Nanobody design against the cyclin-dependent kinases regulatory subunit of Ascidiacea

Target sequence: MNKLSCSGSGKNQAIWAEEALKTLQSQMQKLQSQIRYSTKYSDSTYDYRHVFLPPTLARMVPNQHLLSEGEWRNLGIQQSLGWEHYMKHNPEPHILLFRRPNYDMDTS

Starting nanobody, numbered sequentially along the chain: QVQLVESGGGVVQTGDSLMLSCTVSGHTFSIPIMGWFRQTPRKQREFVAAIIRVGGTTIYGNSVKGRFTVSRDNAKNMVYLRMNSLKPEDTAVYFCAVLERQVDPYGYVTYFSYWGQGTQVTVSS

The predicted pose of the binder on its target:
Amino acid sequence: MNKLSCSGSGKNQAIWAEEALKTLQSQMQKLQSQIRYSTKYSDSTYDYRHVFLPPTLARMVPNQHLLSEGEWRNLGIQQSLGWEHYMKHNPEPHILLFRRPNYDMDTS
Amino acid sequence: QVQLVESGGGVVQTGDSLMLSCTVSGHTFSIPIMGWFRQTPRKQREFVAAIIRVGGTTIYGNSVKGRFTVSRDNAKNMVYLRMNSLKPEDTAVYFCAVLERQVDPYGYVTYFSYWGQGTQVTVSS
């Protein structure tokens, strides 16, 4: 089932109409399923991963703005703690470049 | 923090049209739904309209469907409500509202609602 909760409005379904929330949930699930993740690669300091966004999500990414954890999770990117968006791939802006210190905060 | 400022309210006659505007400021990246609610004395806030950022899907409350139109300008972070064929029963304080979506590291999604201060719309006979 979806992992959703509504803030401050439990029995007040009229607040946002159930249809609006269901539509949003459906759209987000579809977009999330289109995200692709590269295998990890490493140097002496970091693990690295590329995340490929479908066009609809790519257009939502602010230019020249590195995404916070909250922001890229909000786009639907699913990866463990410690990954940071550290560089935009300028030739192909739909590709987000992530890194994580390789002292192994998580094996995912 | 998200701040919402409504404008465009006032007194109009039955049958008139009116457009409300709302400027949404602050950190809006995580706001997938913007919309409008209204409230009269002695009633809970009534859902009026919502627009979803992705795809621009609109949803309307039954009492305004066909008469009201919600739209948004993502570049300006604005949401609008065009109200046509106004009736006395549309008299209310209208609130701009947004629904913020947050996702934690475990994938759990939490929603938060933010509200403007409201703008009075009064429809005279």

Nothing here has been measured in a laboratory: all structures and all effects on binding are computed predictions.

1. What does S30F, in the binder's CDR1, do to the starting design? The modelled interface improves, and this variant becomes the baseline. The small serine only grazes the target's N74, whereas phenylalanine rests against M28, M60, N74 and L75. The binder's F29 also gains contact with the target's M60 and H65, and its P105 with the target's R73. Methionine and leucine offer a greasy surface, so the ring probably helps by covering an area that serine leaves unused.

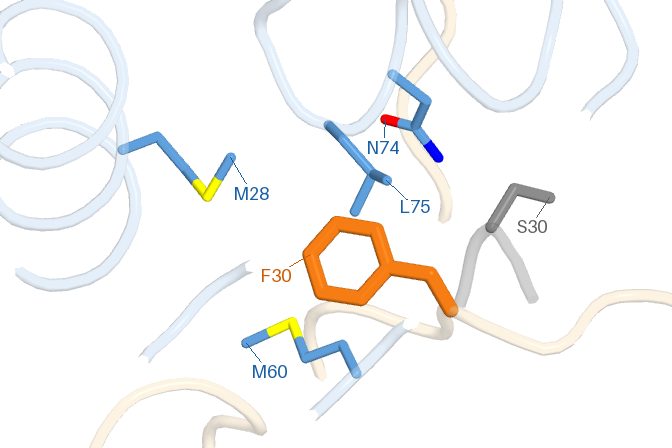
S30F is shown with the target's M28, M60, N74 and L75, with the old side chain in gray, the new one in orange and target residues in blue. In every panel, a dashed line is a polar contact in that particular model; the text follows the consensus of the predictions, so the two can differ.

2. How do F112I and S113A fare together in CDR3? Predicted affinity falls, and the baseline stays. Isoleucine settles against the target's S7, which phenylalanine only brushes, but alanine has no hydroxyl and loses the serine's hydrogen bond to the target's W16. The binder's I52 also parts from the target's A20. Losing the bond to W16 is a plausible cause, although this step cannot separate the two changes.

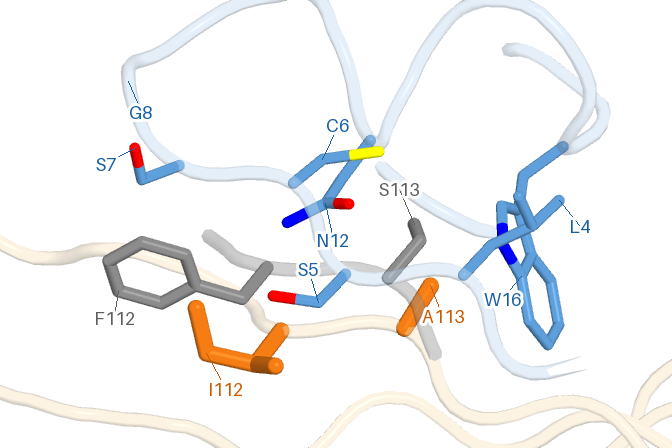
S113A and F112I are shown near the target's L4, C6, S7, N12 and W16.

3. Suppose we combine V54S in CDR2 with V103W in CDR3: what follows? The result is a far poorer predicted binder. V54 lies against the target's Q27 and L31 and makes a backbone hydrogen bond to Q27; serine keeps only glancing contact with Q27 and T56. Tryptophan still meets the target's R73 and adds a backbone bond to N74. However, the binder shifts, and its F30 leaves the target's M28 and L75. Either lost nonpolar contact or added bulk could be responsible.

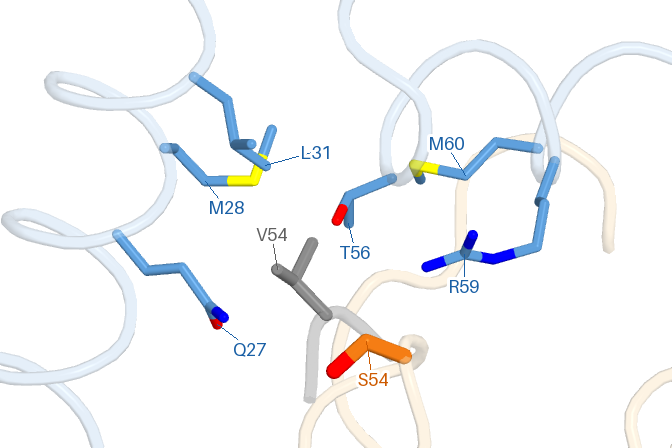
V54S is shown among the target's Q27, M28, L31, T56 and M60.

4. What about S113T, in CDR3? Predicted affinity is essentially unchanged, so the baseline keeps serine. Threonine preserves the hydrogen bond to the target's W16 and also leans against that residue. Both side chains carry a hydroxyl, which seems to be the useful feature; the extra methyl group fits but brings no clear benefit.

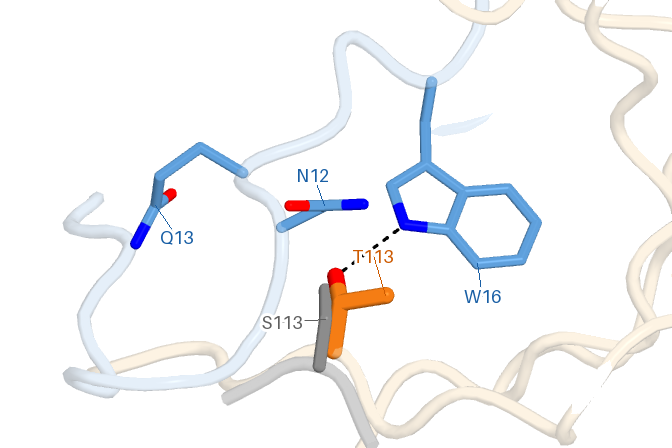
S113T is shown beside the target's N12, Q13 and W16.

5. And if CDR3 takes P105R? The modelled interface holds level, and the change is not kept. Proline sits against the target's R73 and L81, while arginine retains only L81. Its long carbon stem can offer some nonpolar surface to a leucine, which may be why such a different side chain is tolerated.

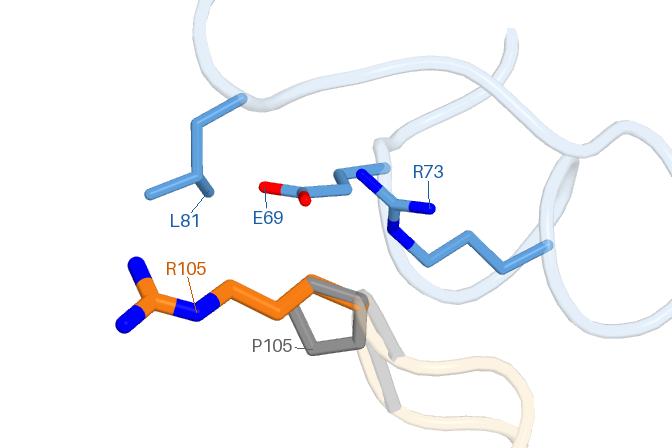
P105R is shown with the target's E69, R73 and L81.

6. Where does L99F, also in CDR3, lead? It gives a poorer predicted binder. Leucine and phenylalanine both lie against the target's W16, so the contacts do not explain the difference. A broad, rigid ring may simply fit this space less well than a branched chain. Placing one aromatic residue beside another is no guarantee of a gain.

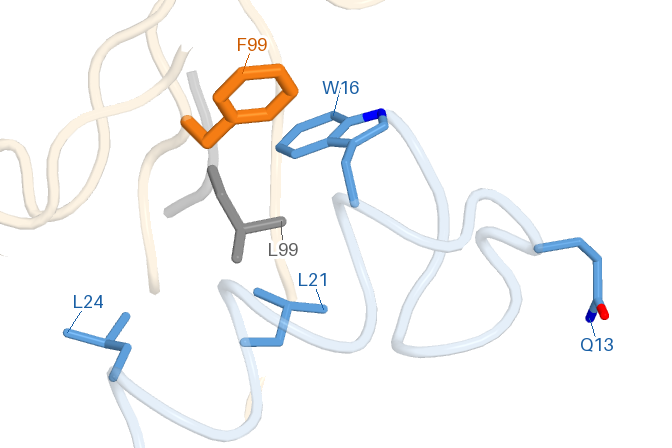
L99F is shown with the target's Q13, W16, L21 and L24.

7. What comes of the CDR3 pair A97M and F112M? The modelled interface deteriorates sharply. M97 contacts the target's W16 just as alanine does, while M112 gives up phenylalanine's light touch on C6 and S7. The binder moves: its framework residues F37 and F47 lose the target's I15 and A17 respectively, though F47 picks up W16. A longer side chain at 97 might push the surfaces out of register, but neither change is tested alone.

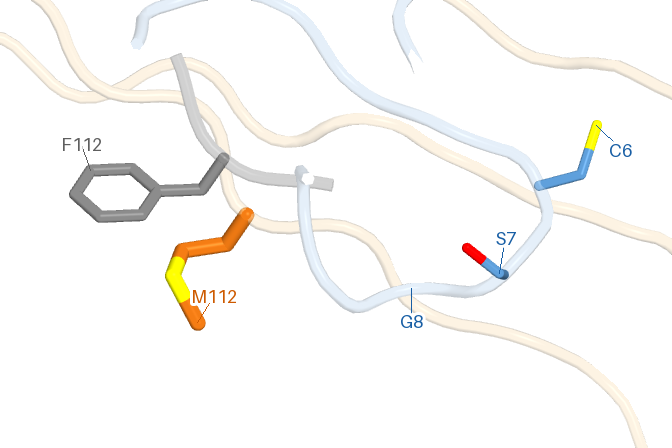
F112M is shown near the target's C6, S7 and G8.

8. How does the design respond to D104F with Y114K, both in CDR3? Predicted affinity falls. Position 104 only skims the target's R73 before and after, and position 114 has no lasting target contact in either form. Farther away, the binder's F29 loses the target's H65, and its F30 loses L75. The pair removes a negative charge and adds a positive one, perhaps disturbing the loop, but the local contacts offer no explanation.

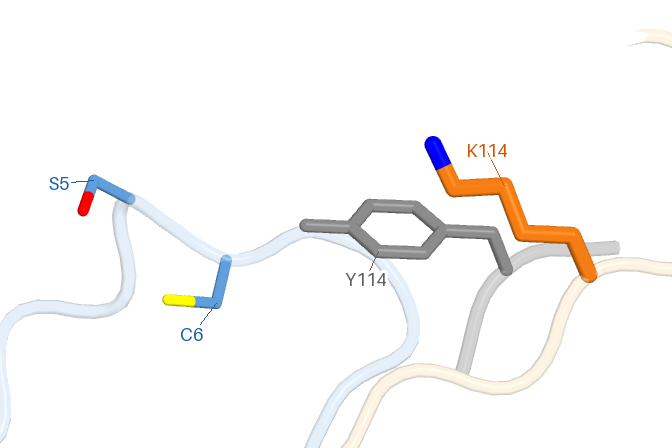
Y114K is shown near the target's S5 and C6.

9. What is the effect of T110S in CDR3? The variant is neither a better nor a poorer predicted binder, and the baseline stands. Threonine has no consistent contact with the target, and serine merely brushes the target's S7. Removing a methyl group at the fringe of the interface apparently matters little.

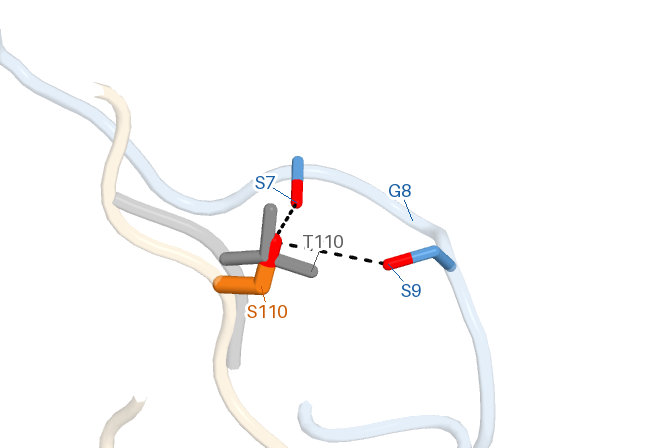
T110S is shown near the target's S7, G8 and S9.

10. What happens with I33K in CDR1 and R53K in CDR2? Predicted affinity falls steeply, and the binder can no longer be placed reliably on the target. In the baseline, I33 nestles against the target's W16, A20 and L24, and R53 rests on M60. Arginine to lysine preserves charge, whereas isoleucine to lysine brings charge into a hydrophobic patch. That makes I33K the likelier culprit on chemical grounds, though the pair cannot prove it.

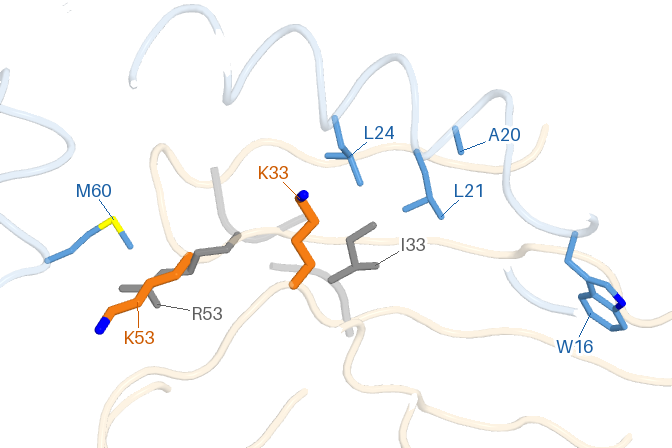
I33K and R53K are shown with the target's W16, A20, L21, L24 and M60.

11. What should we expect from V103E in CDR3? The modelled interface deteriorates. Valine lies against the target's R73. Glutamate forms no salt bridge with that arginine; it instead hydrogen bonds to the target's Q32 and Q78, and through its backbone to N74. A charged group is costly to take out of water, and the new bonds may not repay both that cost and the lost contact with R73.

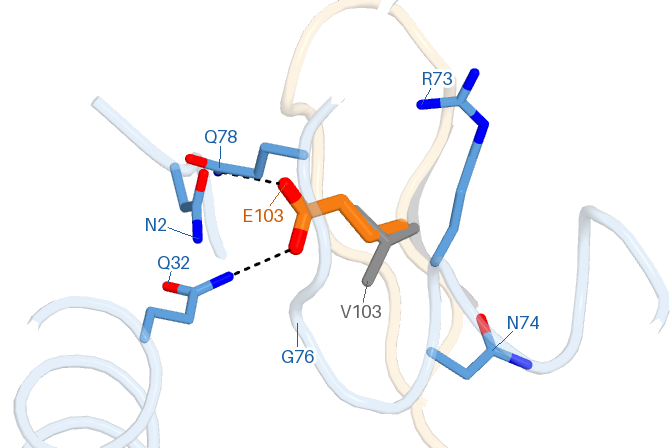
V103E is shown with the target's Q32, R73, N74 and Q78.

12. How does Y111G play out in CDR3? We get a poorer predicted binder. Tyrosine lightly touches the target's Q13, L24 and Q25, while glycine makes backbone hydrogen bonds with S5 and S7, near the target's amino terminus. The binder's F29 and F30 lose the target's H65 and L75 respectively. Glycine frees the backbone and removes a large ring, so the loop may lose support that the new bonds cannot replace.

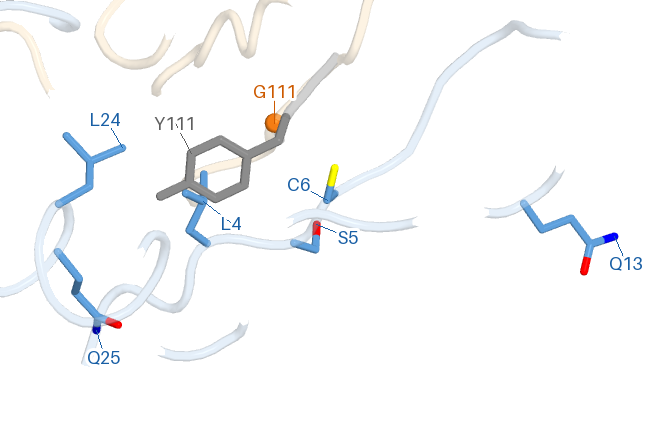
Y111G is shown with the target's S5, Q13, L24 and Q25.

13. What do R53Y in CDR2 and F112W in CDR3 bring? The modelled interface deteriorates severely. Tyrosine keeps arginine's contact with the target's M60 and adds T56. Tryptophan trades a faint contact with the target's C6 and S7 for an equally faint one with N12, and the binder's F30 loses the target's L75. These modest differences do not account for so large a drop, and either change could be behind it.

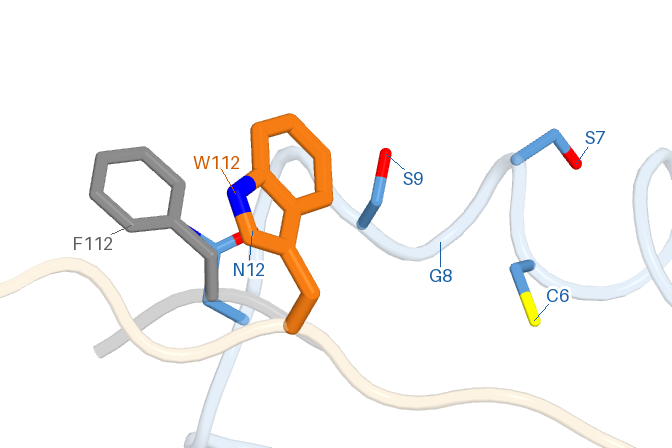
F112W is shown near the target's C6, S7, S9 and N12.

14. What does R101L mean for CDR3? Predicted affinity falls. Arginine lies along the target's M28 and holds N74 in two ways, through its own backbone and through a side-chain hydrogen bond to the backbone of N74. Leucine keeps the first bond and rests on N74, but loses the second bond and M28. The position seems to favor a long side chain with a hydrogen-bond donor at its tip.

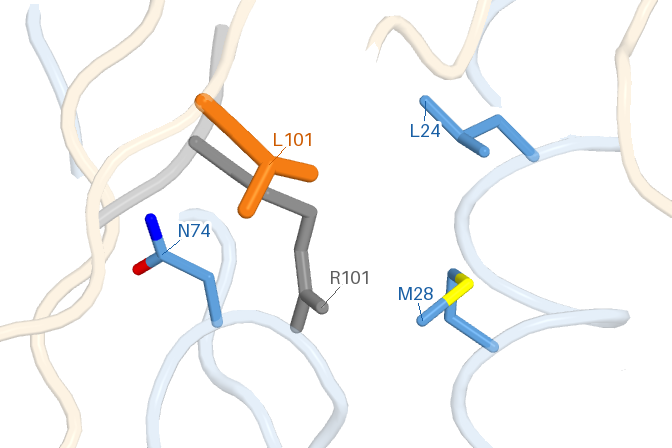
R101L is shown with the target's L24, M28 and N74.

15. How about P32N in CDR1 together with F112Y in CDR3? This is a better predicted binder, and both changes enter the baseline. Asparagine gives up proline's contact with the target's L24 and finds no stable partner, while tyrosine only grazes the target's C6 and S9. The larger difference lies nearby in CDR1: F29 moves from the target's M60, P62 and H65 to G70 and N74, and the binder's F30 reaches P62. Releasing proline's backbone constraint may let the loop reseat, but neither change is isolated.

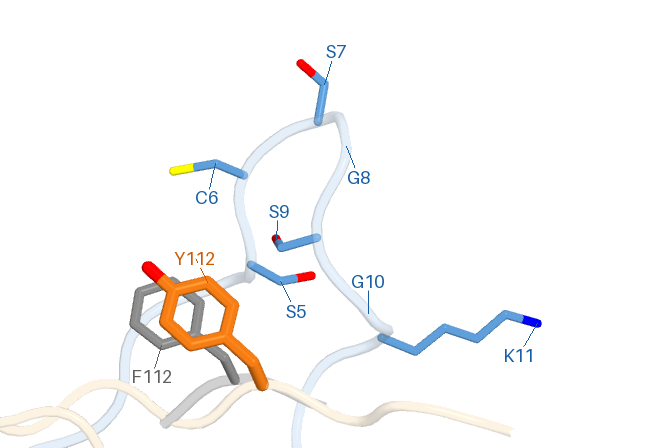
F112Y is shown beside the target's C6, S7, G8 and S9.

16. On this baseline, what does V103L do in CDR3? The modelled interface deteriorates. Leucine leaves the target's R73 for G76 and Q78. The binder's Q102 gains contacts with the target's G70 and N74, but its R101 loses the side-chain bond to the backbone of N74. Like glutamate in step 11, leucine is longer than valine and abandons R73, suggesting that valine's compact shape suits this spot.

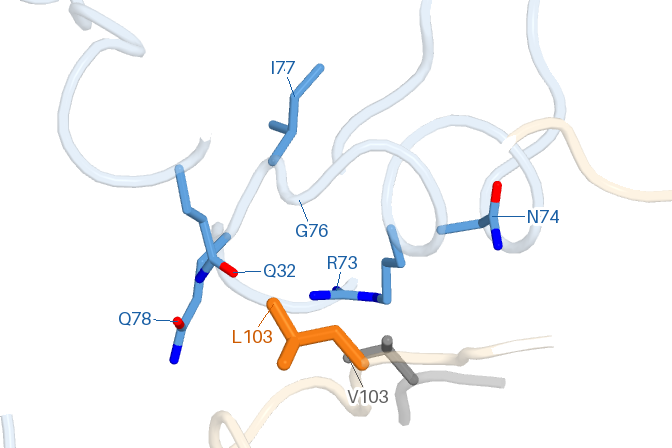
V103L is shown with the target's R73, N74, G76 and Q78.

17. What follows from F30G in CDR1 plus P105A in CDR3? Predicted affinity falls a long way. In the present baseline, F30 contacts the target's M60, P62, L67, E71 and L75 and makes a backbone bond to N74; glycine only skims M60 and N74. The binder's I31 also loses its backbone bond to that asparagine. Alanine at 105 keeps the target's L81 but drops R73, as arginine does harmlessly in step 5. Together with step 1, this points to the missing ring as the probable main cause.

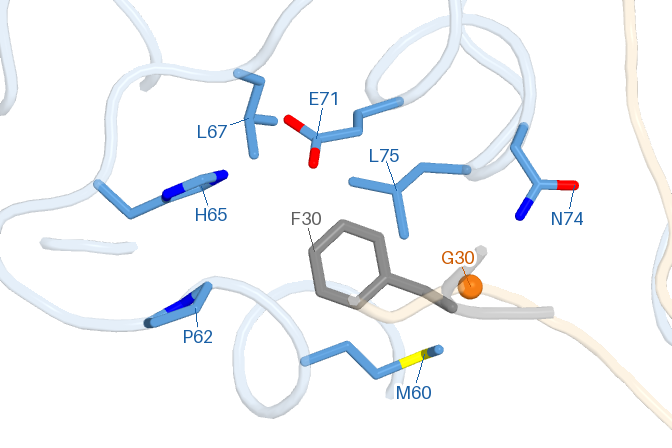
F30G is shown with the target's M60, P62, L67, E71, N74 and L75.

18. What do we get from Q102N with Y112F, both in CDR3? The modelled interface stays much the same, so the baseline is retained. Neither amide at 102 engages the target consistently, and the restored phenylalanine just brushes the target's S9 and G10. The tyrosine hydroxyl therefore looks dispensable. This hints that P32N matters more in step 15, although the accompanying Q102N leaves some doubt.

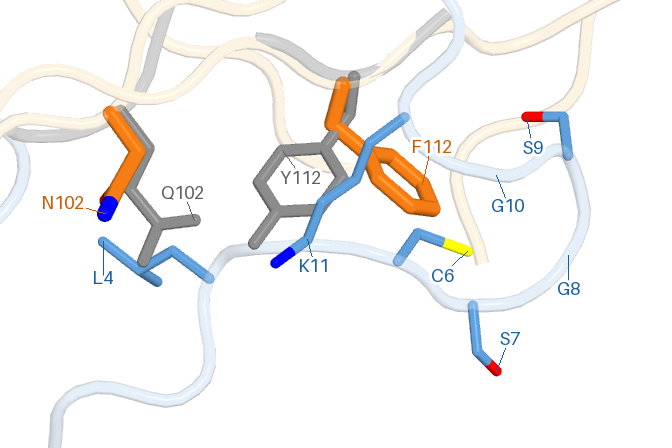
Y112F and Q102N are shown with the target's C6, S7, S9 and G10.

19. How do Y112Q and S113R fare in CDR3? They make a poorer predicted binder, and the baseline stays. Glutamine loses tyrosine's slight contact with the target. Arginine keeps serine's hydrogen bond to the backbone of the target's N12 and adds contacts with Q13, but loses the bond to W16. The binder shifts, and its F30 leaves the target's M60. As in step 2, the bond to W16 and the ring at 112 vanish together, so either loss may matter.

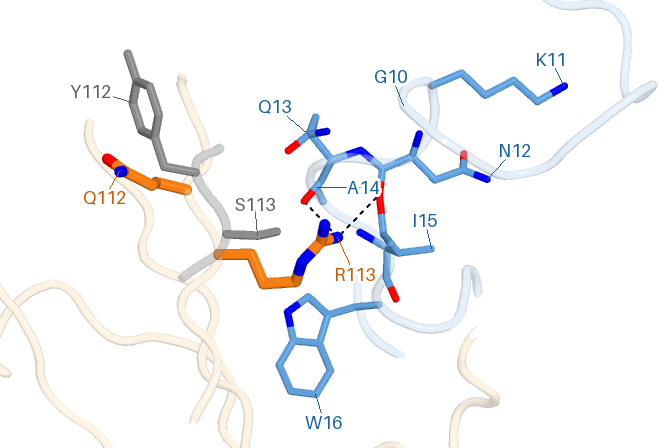
S113R and Y112Q are shown with the target's N12, Q13, I15 and W16.

The best design is the baseline from step 15, which carries S30F, P32N and F112Y. It is a far better predicted binder than the starting nanobody, and its interface is modelled with confidence.

Final sequence: QVQLVESGGGVVQTGDSLMLSCTVSGHTFFINIMGWFRQTPRKQREFVAAIIRVGGTTIYGNSVKGRFTVSRDNAKNMVYLRMNSLKPEDTAVYFCAVLERQVDPYGYVTYYSYWGQGTQVTVSS

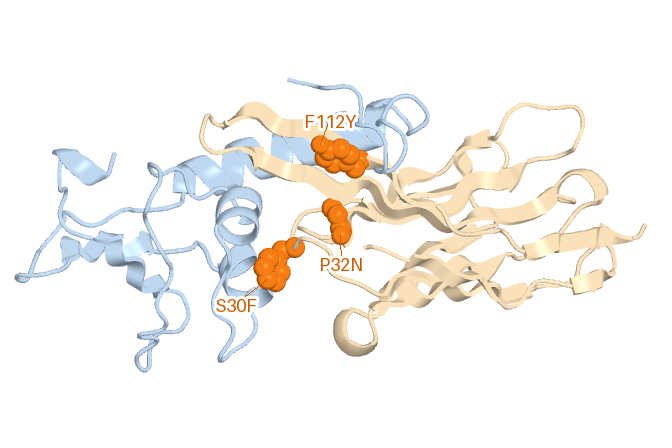
The whole final complex is shown with the target in pale blue, the binder in pale orange and the side chains that differ from the start as orange spheres.

So what does this target want from a binder? The predictions favor hydrophobic cover in two areas. Around the target's M60, L67 and L75, they favor phenylalanine at binder position 30, flanked by F29 and I31, with backbone bonds to the target's N74. Asparagine at 32 accompanies this arrangement. Along the target's helix from I15 to L24, they favor the nonpolar surface built from the binder's I33, A50, I52, A97 and L99, with framework residues F37, F47 and W115, though most of these are never varied.

In CDR3, the predictions favor arginine at 101 to reach the target's M28 and N74, valine at 103 against the target's R73, and serine or threonine at 113 to hydrogen bond with the target's W16. They also favor keeping tyrosine at 111, while 105 and 110 tolerate the substitutions tried. They disfavor phenylalanine at 99, leucine at 101, glutamate or leucine at 103, and glycine at 111. Paired changes suggest, less firmly, avoiding glycine at 30, charge at 33, serine at 54 and extra bulk at 97. New hydrogen bonds alone do not reliably raise predicted affinity when they come at the expense of existing contacts.